A leucine flanked by two glycines sits in a loop of the Knr4/Smi1-like domain-containing protein from Actinoalloteichus, the target for this nanobody. All structures and binding effects described here came from model predictions, not experiments.

Target sequence: MEVLTQWNRILQWSARYAPGTHAQLADGASRADIEAAERDLGFEVNPELRTWWSVCDGTREGRFAELFPPFYTPCGPAESVRSWLVSKTIWQDAWELPDTGRLAGSWAHGYHPRFVPIAFDGLGNHLVIDLRPGPRRGAVLEWDHELCHVEEPRWPSLAGLFSDVAQALETGSVIDHSRAWVDPDGQIDWQIGNWTETGSPGR

Starting nanobody: QVQLAESGGGLVQPGGSLRLSCSASGGHRYFEQYGWYRQAPGKQRELVASIRYRFIITTNYADSVKGRFTISRDNVEKRVYLEMNNLKPEDTAVYYCNAERDDDEYWGQGTQVTVSS

Modelled complex:
């Protein structure tokens, strides 16, 4: 499944039903901006992430748009690197712990230097791409600031994340205990709850 | 329509403690930054404490309150707190809750804190 195919489902849905969110999504980052981010990281991102950043540079002026449940705003390459540099500085000593796994999708203490941020919430958490080597390279992990470690990927790829989000938007189905709602400003506002068939509580 | 409401103010003796609470209703589920400001009669409003949620969580405190005051947030209750310990008469003021998201700024109505013998 191509990352752009699944991303375009999200764009089409939001253009029609959540125009406030859609208007906040930025056009793609330039090749020069992506290459500058890779220089600062000290490694190339995977082709899937590079392709997505070529059509999405996060949000205009870094404004919040909770596109991924429950509260995640996408970020472009420059915001990703800024977040990565801060996280690297805070967590660099954790990398010396002996049980941090070498392969993508394995255990990691703290914020591994091969975790590339792609979204942030207003609560201190990130979605990251795991660029450690191995068959699960490119998996999407949730880095939770309270747990301070990662055990298991949330999605196998960006395309997998986008496919699940698109499905939830298009059908009204539950993802991660959340259902999509659109507020009066036309912005997506994921409603968290113990959802049953009726969608209560939270509207 | 974002509305902020403070509570928890009152009269307390020097060395005492109070916990201020700020609730948010309407609009956003959370804000990028929350702050507590205070204003004593005849003085300018000043920042007391702030907590910001961008990339990482950071806090900032006025020098006069460092080590005595703590700002925190309850994501479930949509509340922000200011724990105030070892209160001094110079902490007497109206305390205001502030919230920001993107370029928009919101204020509460204020709650009185009085520290006196």

Both chains were numbered sequentially, without an antibody numbering scheme. Every mutation was made in the nanobody and judged against the parent, the best design up to that point.

Once p.Asp102Tyr was made in CDR3, the predicted interaction with the target was undermined. A small acid had become a large aromatic, but neither this design nor the starting nanobody could be placed reliably, so contacts offered no explanation.

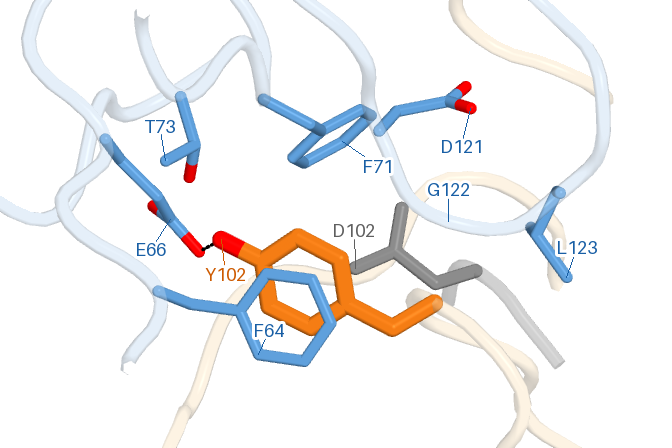
The p.Asp102Tyr site near target Phe64, Glu66 and Phe71, with the old binder overlaid on the new pose (old side chain gray, new orange, target residues blue). Here and below, any dashes link polar atoms that lie close in one sampled model; the text counts only contacts that most of the models share.

Per the model, p.Arg54Phe in CDR2 probably impaired recognition of the target. It exchanged a positive charge for a nonpolar ring, and the binding mode remained unresolved.

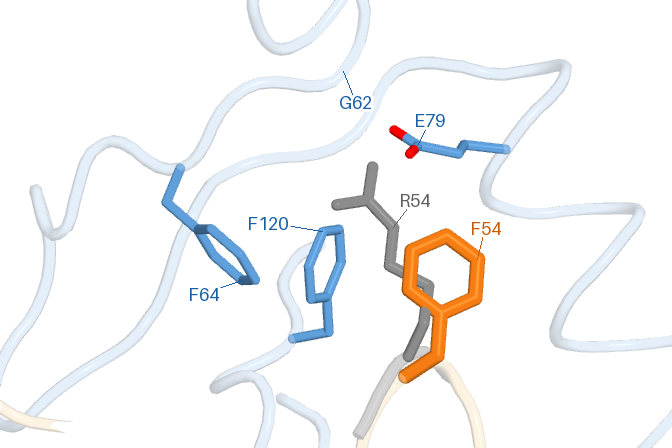
The p.Arg54Phe mutation with target Gly62, Phe64, Glu79 and Phe120.

Design p.Phe55Gly/p.Arg101Leu/p.Asp102Val had lower predicted affinity than the parent. It removed a ring from CDR2 and two charges from CDR3. With no dependable pose, the loss could not be traced to any one mutation.

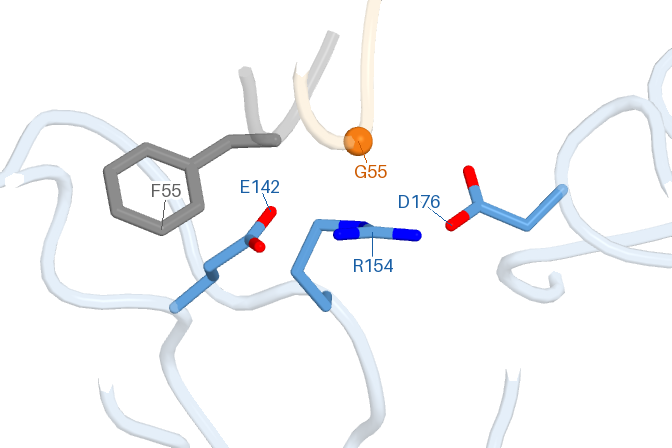
The p.Phe55Gly site with target Glu142, Arg154 and Asp176, the old binder overlaid on the new pose.

With p.Arg54Gln, the modelled interaction weakened. Glutamine kept this CDR2 position polar but gave up the charge, and the nanobody's placement stayed uncertain.

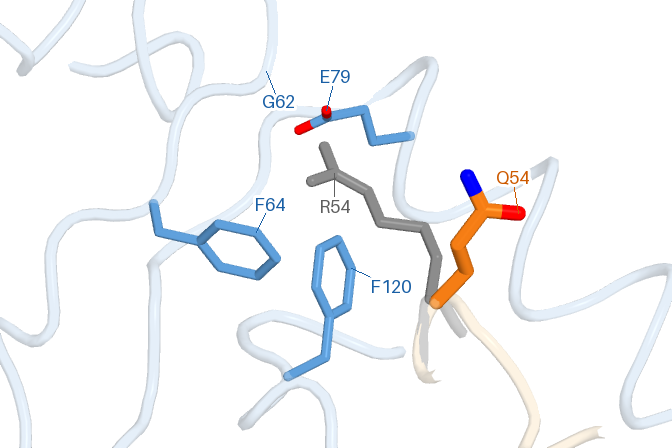
The p.Arg54Gln mutation beside target Gly62, Phe64, Glu79 and Phe120.

The model suggested that p.Arg54Tyr/p.Phe55Leu/p.Arg101Phe hindered recognition. Two arginines, in CDR2 and CDR3, became aromatic while a ring became aliphatic, and there were no trustworthy contacts to interpret.

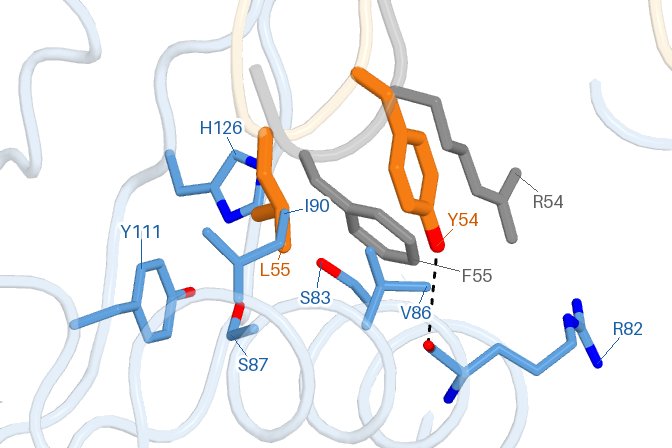
The p.Arg54Tyr/p.Phe55Leu sites near target Arg82, Ser83, Val86 and His126, the old binder overlaid on the new pose.

For p.Arg54Met, computed affinity fell below the parent's. Methionine is long and flexible like arginine, so shape alone seemed insufficient, though the pose was again unsettled. The starting nanobody remained the parent.

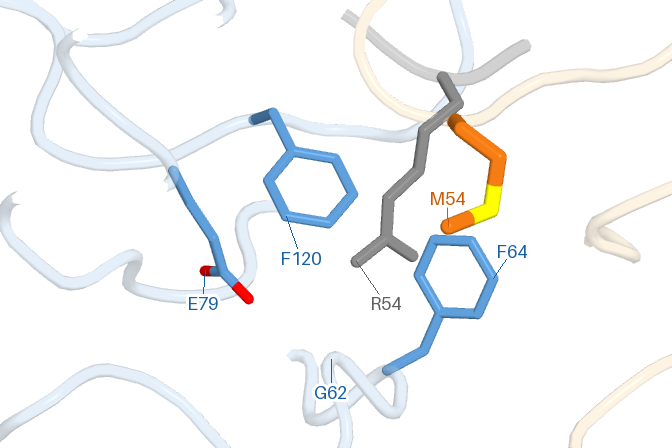
The p.Arg54Met mutation with target Gly62, Phe64, Glu79 and Phe120.

Once p.Phe55Tyr was made in CDR2, the predicted interaction was strengthened, and a well-defined pose emerged. The new tyrosine lay against target Glu79, Arg82 and Ser83 in a helix and Phe120 in a strand. It hydrogen-bonded to Glu79, while its backbone bonded to target His126. Since tyrosine adds only a hydroxyl to phenylalanine, that group plausibly fixed the ring on this partly polar surface. This design became the parent.

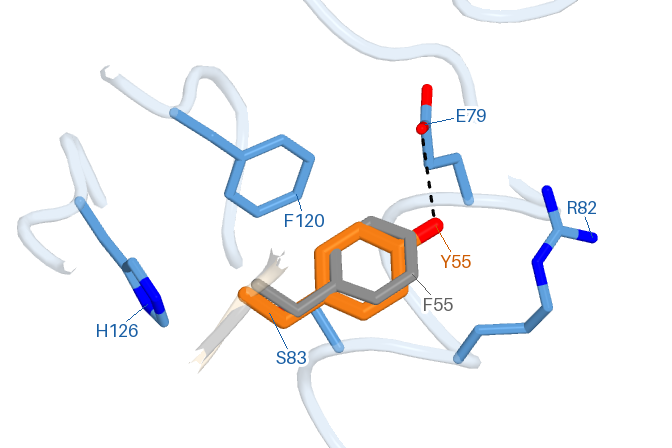
The p.Phe55Tyr mutation among target Glu79, Arg82, Ser83, Phe120 and His126.

Per the model, p.Tyr55Arg/p.Ile57Thr/p.Asp102Glu probably impaired recognition severely, leaving no reliable pose. Besides replacing Tyr55, it altered binder Ile57, which had rested on target His145, and binder Asp102, which had touched target Arg63 and hydrogen-bonded to the backbone of Phe64. Losing the tyrosine was a plausible cause, but its effect was not isolated.

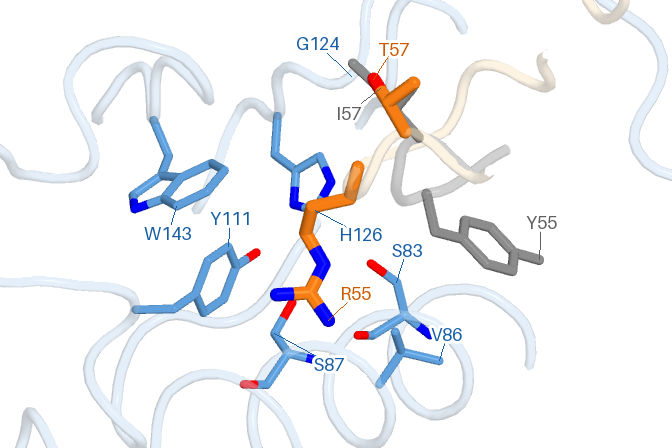
The p.Tyr55Arg/p.Ile57Thr sites near target Ser83, Val86, His126 and Trp143, the variant overlaid on the earlier pose.

Design p.Tyr30His/p.Arg54Lys/p.Asp102Glu had far lower predicted affinity and could not be positioned with confidence. In CDR1, Tyr30 had contacted target Phe64, Glu66, Phe71 and Gly122. Binder Arg54 had formed a salt bridge with target Glu79 and a hydrogen bond to the backbone of Gly62, which may explain why uncharged replacements had fared poorly. Although lysine and glutamate retained the original charges, the combination was not tolerated, and no single mutation could be blamed.

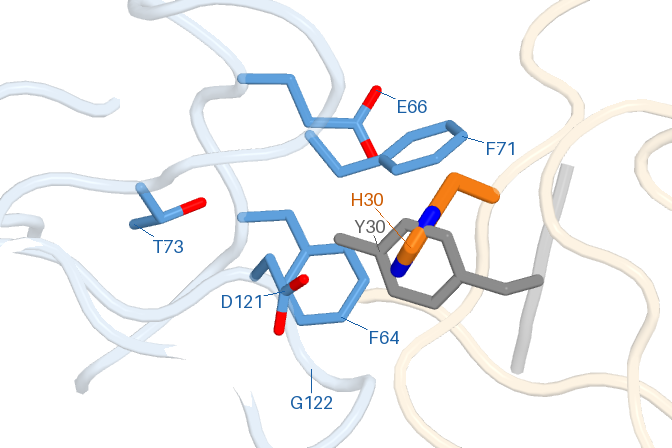
The p.Tyr30His mutation with target Phe64, Glu66, Phe71 and Asp121.

With p.Arg29Trp in CDR1, the modelled interaction was badly undermined and the pose became uncertain. The arginine had leaned on target Phe71, paired with Asp189, and hydrogen-bonded to Gln191 and the backbone of Trp190. A rigid, neutral indole presumably could not satisfy this acidic, polar strand.

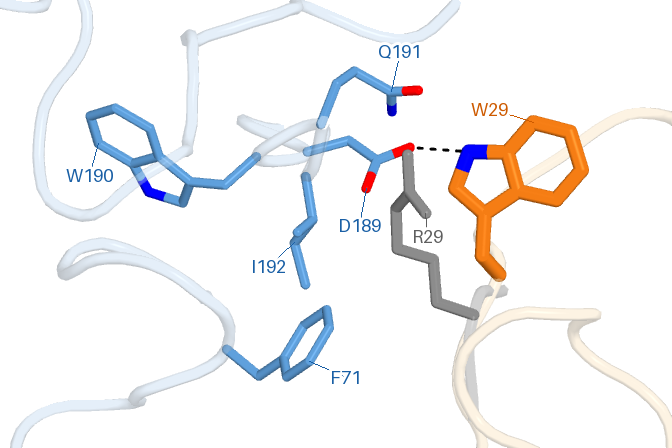
The p.Arg29Trp mutation near target Phe71, Asp189, Trp190 and Gln191.

According to the model, p.Arg29Lys probably left recognition intact. Lysine kept the contact with target Phe71 and the salt bridge to Asp189, while the hydrogen bonds to Trp190 and Gln191 disappeared. Alongside the tryptophan result, this suggested that a flexible positive side chain mattered more than those bonds. The parent kept its arginine.

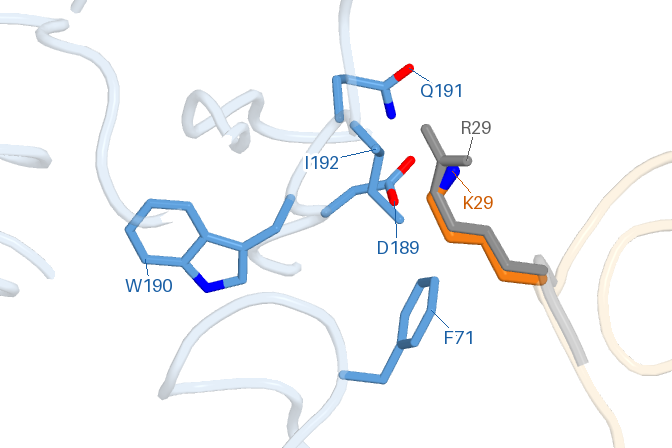
The p.Arg29Lys mutation near target Phe71, Asp189, Trp190 and Gln191.

For p.Arg101Ile in CDR3, computed affinity was much lower, and no clear binding mode survived. Arginine had lain against target Phe64 while forming a salt bridge with Glu66. Isoleucine could offer nonpolar surface, but probably lacked the reach and charge to serve both neighbours.

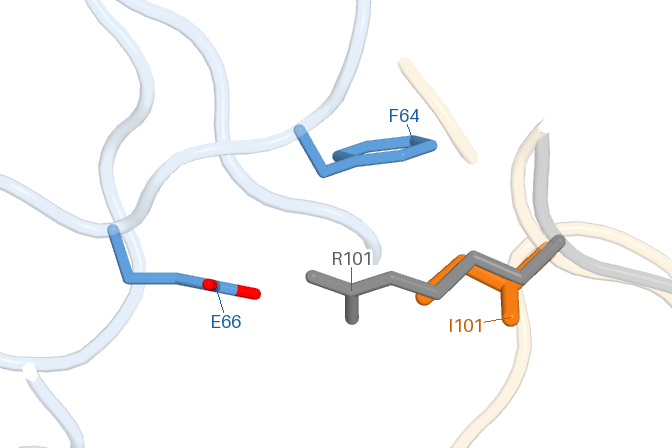
The p.Arg101Ile site with target Phe64 and Glu66, the variant overlaid on the earlier pose.

Once p.Tyr53Ser was made in CDR2, the predicted interaction grew stronger. Tyrosine had pressed against target Gly122 and Leu123, the glycine-flanked leucine. Serine still touched Leu123 and added a hydrogen bond to the Gly122 backbone, while framework Arg73 of the binder lost its own bond there. Binder Tyr30 also gained contact with target Asp121. Glycines leave the backbone exposed, which probably suited a small polar partner. The mutation was carried forward.

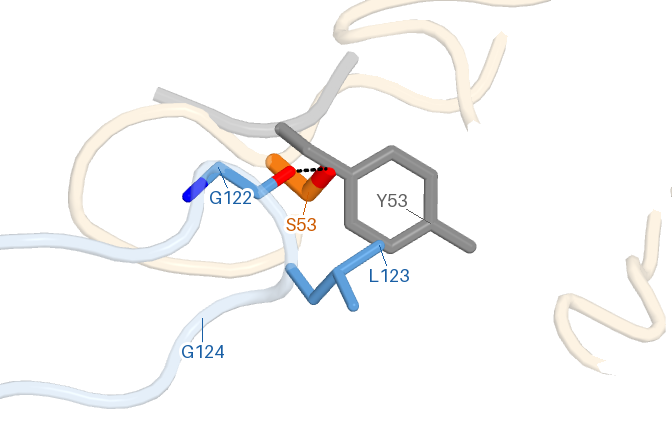
The p.Tyr53Ser mutation against target Gly122, Leu123 and Gly124.

Per the model, p.Tyr30Gly probably impaired recognition. This CDR1 tyrosine had packed against target Phe71 and the loop from Asp121 to Leu123, hydrogen-bonding to Glu66 and the Asp121 backbone. Glycine managed only a bond from its own backbone to Glu66, suggesting that the position needed a side chain to engage the loop.

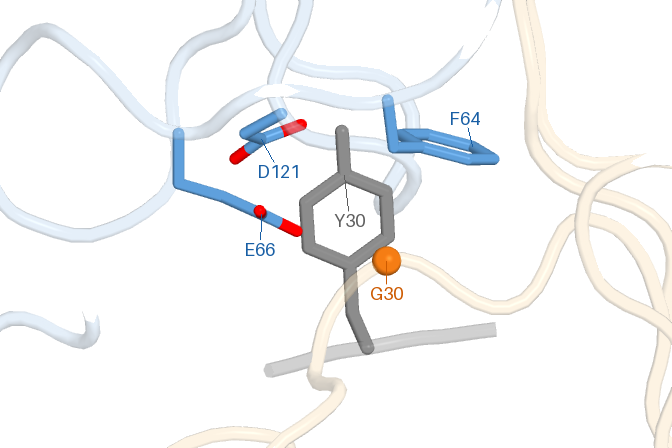
The p.Tyr30Gly site with target Phe64, Glu66 and Asp121, the old binder overlaid on the new pose.

Design p.Tyr30Asn had much higher predicted affinity and became the parent. Asparagine gave up the tyrosine's bond to target Glu66 but kept the packing on Phe71 and Leu123 and the bond to the Asp121 backbone. Binder Ser53 also gained a backbone-to-backbone hydrogen bond with target Gly124. A compact amide may have let the nanobody settle more snugly while preserving contacts that glycine could not make.

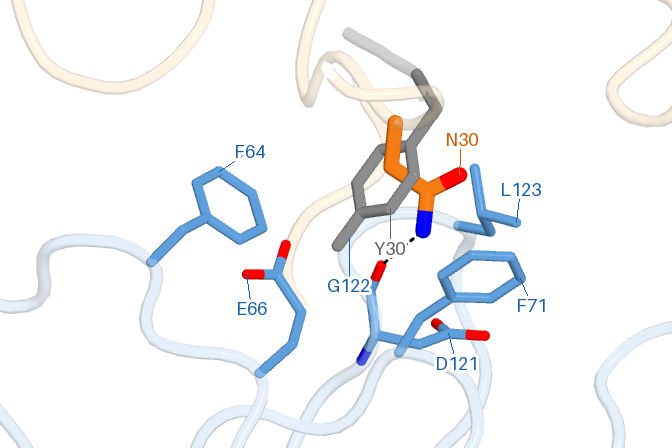
The p.Tyr30Asn mutation among target Glu66, Phe71, Asp121 and Leu123.

With p.Asp102Asn in CDR3, the modelled interaction was weakened. Asparagine still touched target Arg63 and Phe64 and bonded to the Phe64 backbone, but lost the salt bridge that aspartate made with Arg63 in this parent. Binder Ser53 lost its backbone bonds to target Leu123 and Gly124, and new contacts from binder His28 to target Asp189 and Gln191 evidently did not compensate. With the shape nearly unchanged, the missing charge was the likely cause.

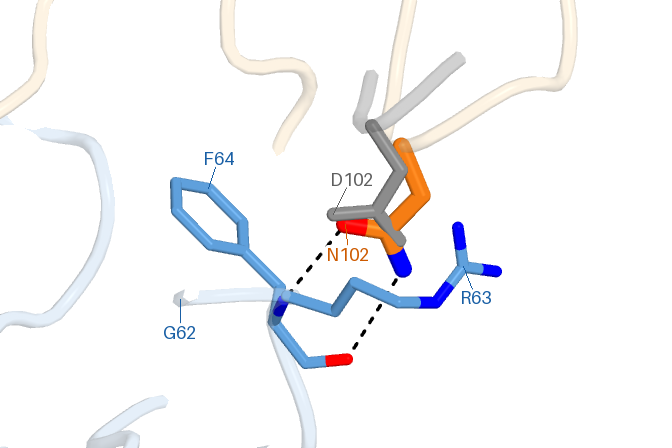
The p.Asp102Asn mutation beside target Gly62, Arg63 and Phe64.

The model indicated that p.His28Asn/p.Ile57Val/p.Glu105Asp probably enhanced recognition. In CDR1, His28 had lacked a stable partner, whereas Asn28 hydrogen-bonded to target Asp189 and the backbone of Trp190. Neighbouring Arg29 gained contacts with target Glu66 and the Gln187 backbone. In CDR2, Val57 touched target His145 as isoleucine had, and CDR3 position 105 made no lasting contact with either acid. Binder Asp103 also ceased to sit near the like-charged target Glu61. All three mutations were kept, although their contributions were not separated.

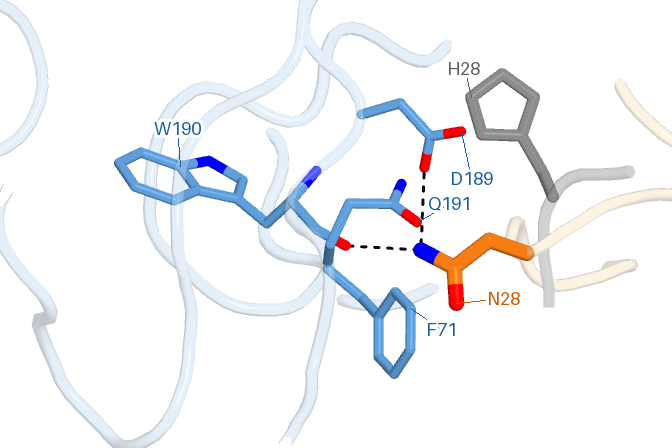
The p.His28Asn site with target Phe71, Asp189, Trp190 and Gln191, the old binder overlaid on the new pose.

For p.Asn28Val, computed affinity was far below the parent's, and the pose shifted. Valine, whose side chain cannot hydrogen-bond, lost the asparagine's contacts with target Asp189 and Trp190. Binder Arg29 also let go of Asp189 and the backbones of target Gln187 and Ile188, and extra packing by binder Arg54 and Val57 did not offset this. The result suggested that the Asn28 amide helped hold CDR1 against the strand, and the parent was retained.

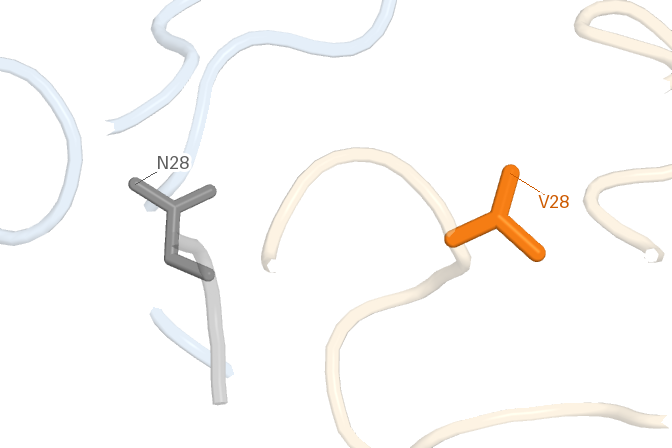
The p.Asn28Val site, the old binder overlaid on the new pose, with no target residue close enough to be drawn.

The best design overall was p.His28Asn/p.Tyr30Asn/p.Tyr53Ser/p.Phe55Tyr/p.Ile57Val/p.Glu105Asp. It had a confidently modelled interface and was predicted to bind far better than the starting nanobody.

Final nanobody: QVQLAESGGGLVQPGGSLRLSCSASGGNRNFEQYGWYRQAPGKQRELVASIRSRYIVTTNYADSVKGRFTISRDNVEKRVYLEMNNLKPEDTAVYYCNAERDDDDYWGQGTQVTVSS

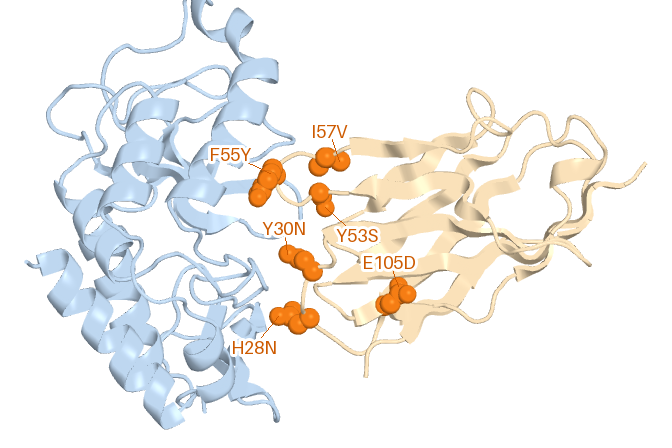
The whole final complex, target pale blue and binder pale orange, with side chains that differ from the start as orange spheres.

The predictions favored compact polar residues around the target's Asp121 to Gly124 loop. Binder Asn30 and Ser53 bonded to its backbone and, with framework Arg73 and Asn75, packed around Leu123. Aromatic bulk was better placed at binder position 55, where a tyrosine could both cover target Phe120 and bond to Glu79. Nearby, aliphatic Ile56 met target Val86 and Ile90, and Val57 met His145.

Elsewhere, the model favored complementary charges: binder Arg54 for target Glu79, Arg101 for Glu66, and a long positive residue at position 29, whose arginine finally paired with target Glu66 and Asp183. Aspartates at binder positions 102 and 103 suited target Arg63, with Asp103 holding the salt bridge in the final model. Position 28 did best with an amide able to bond to target Asp189 and the Trp190 backbone.

The changes to avoid, by these predictions, were neutral replacements at binder positions 29, 54, 101 and 102, glycine at 30, valine at 28, and a return to tyrosine at 30 or 53. Extra hydrophobic surface was generally a poor exchange for a well-placed charge or hydrogen bond.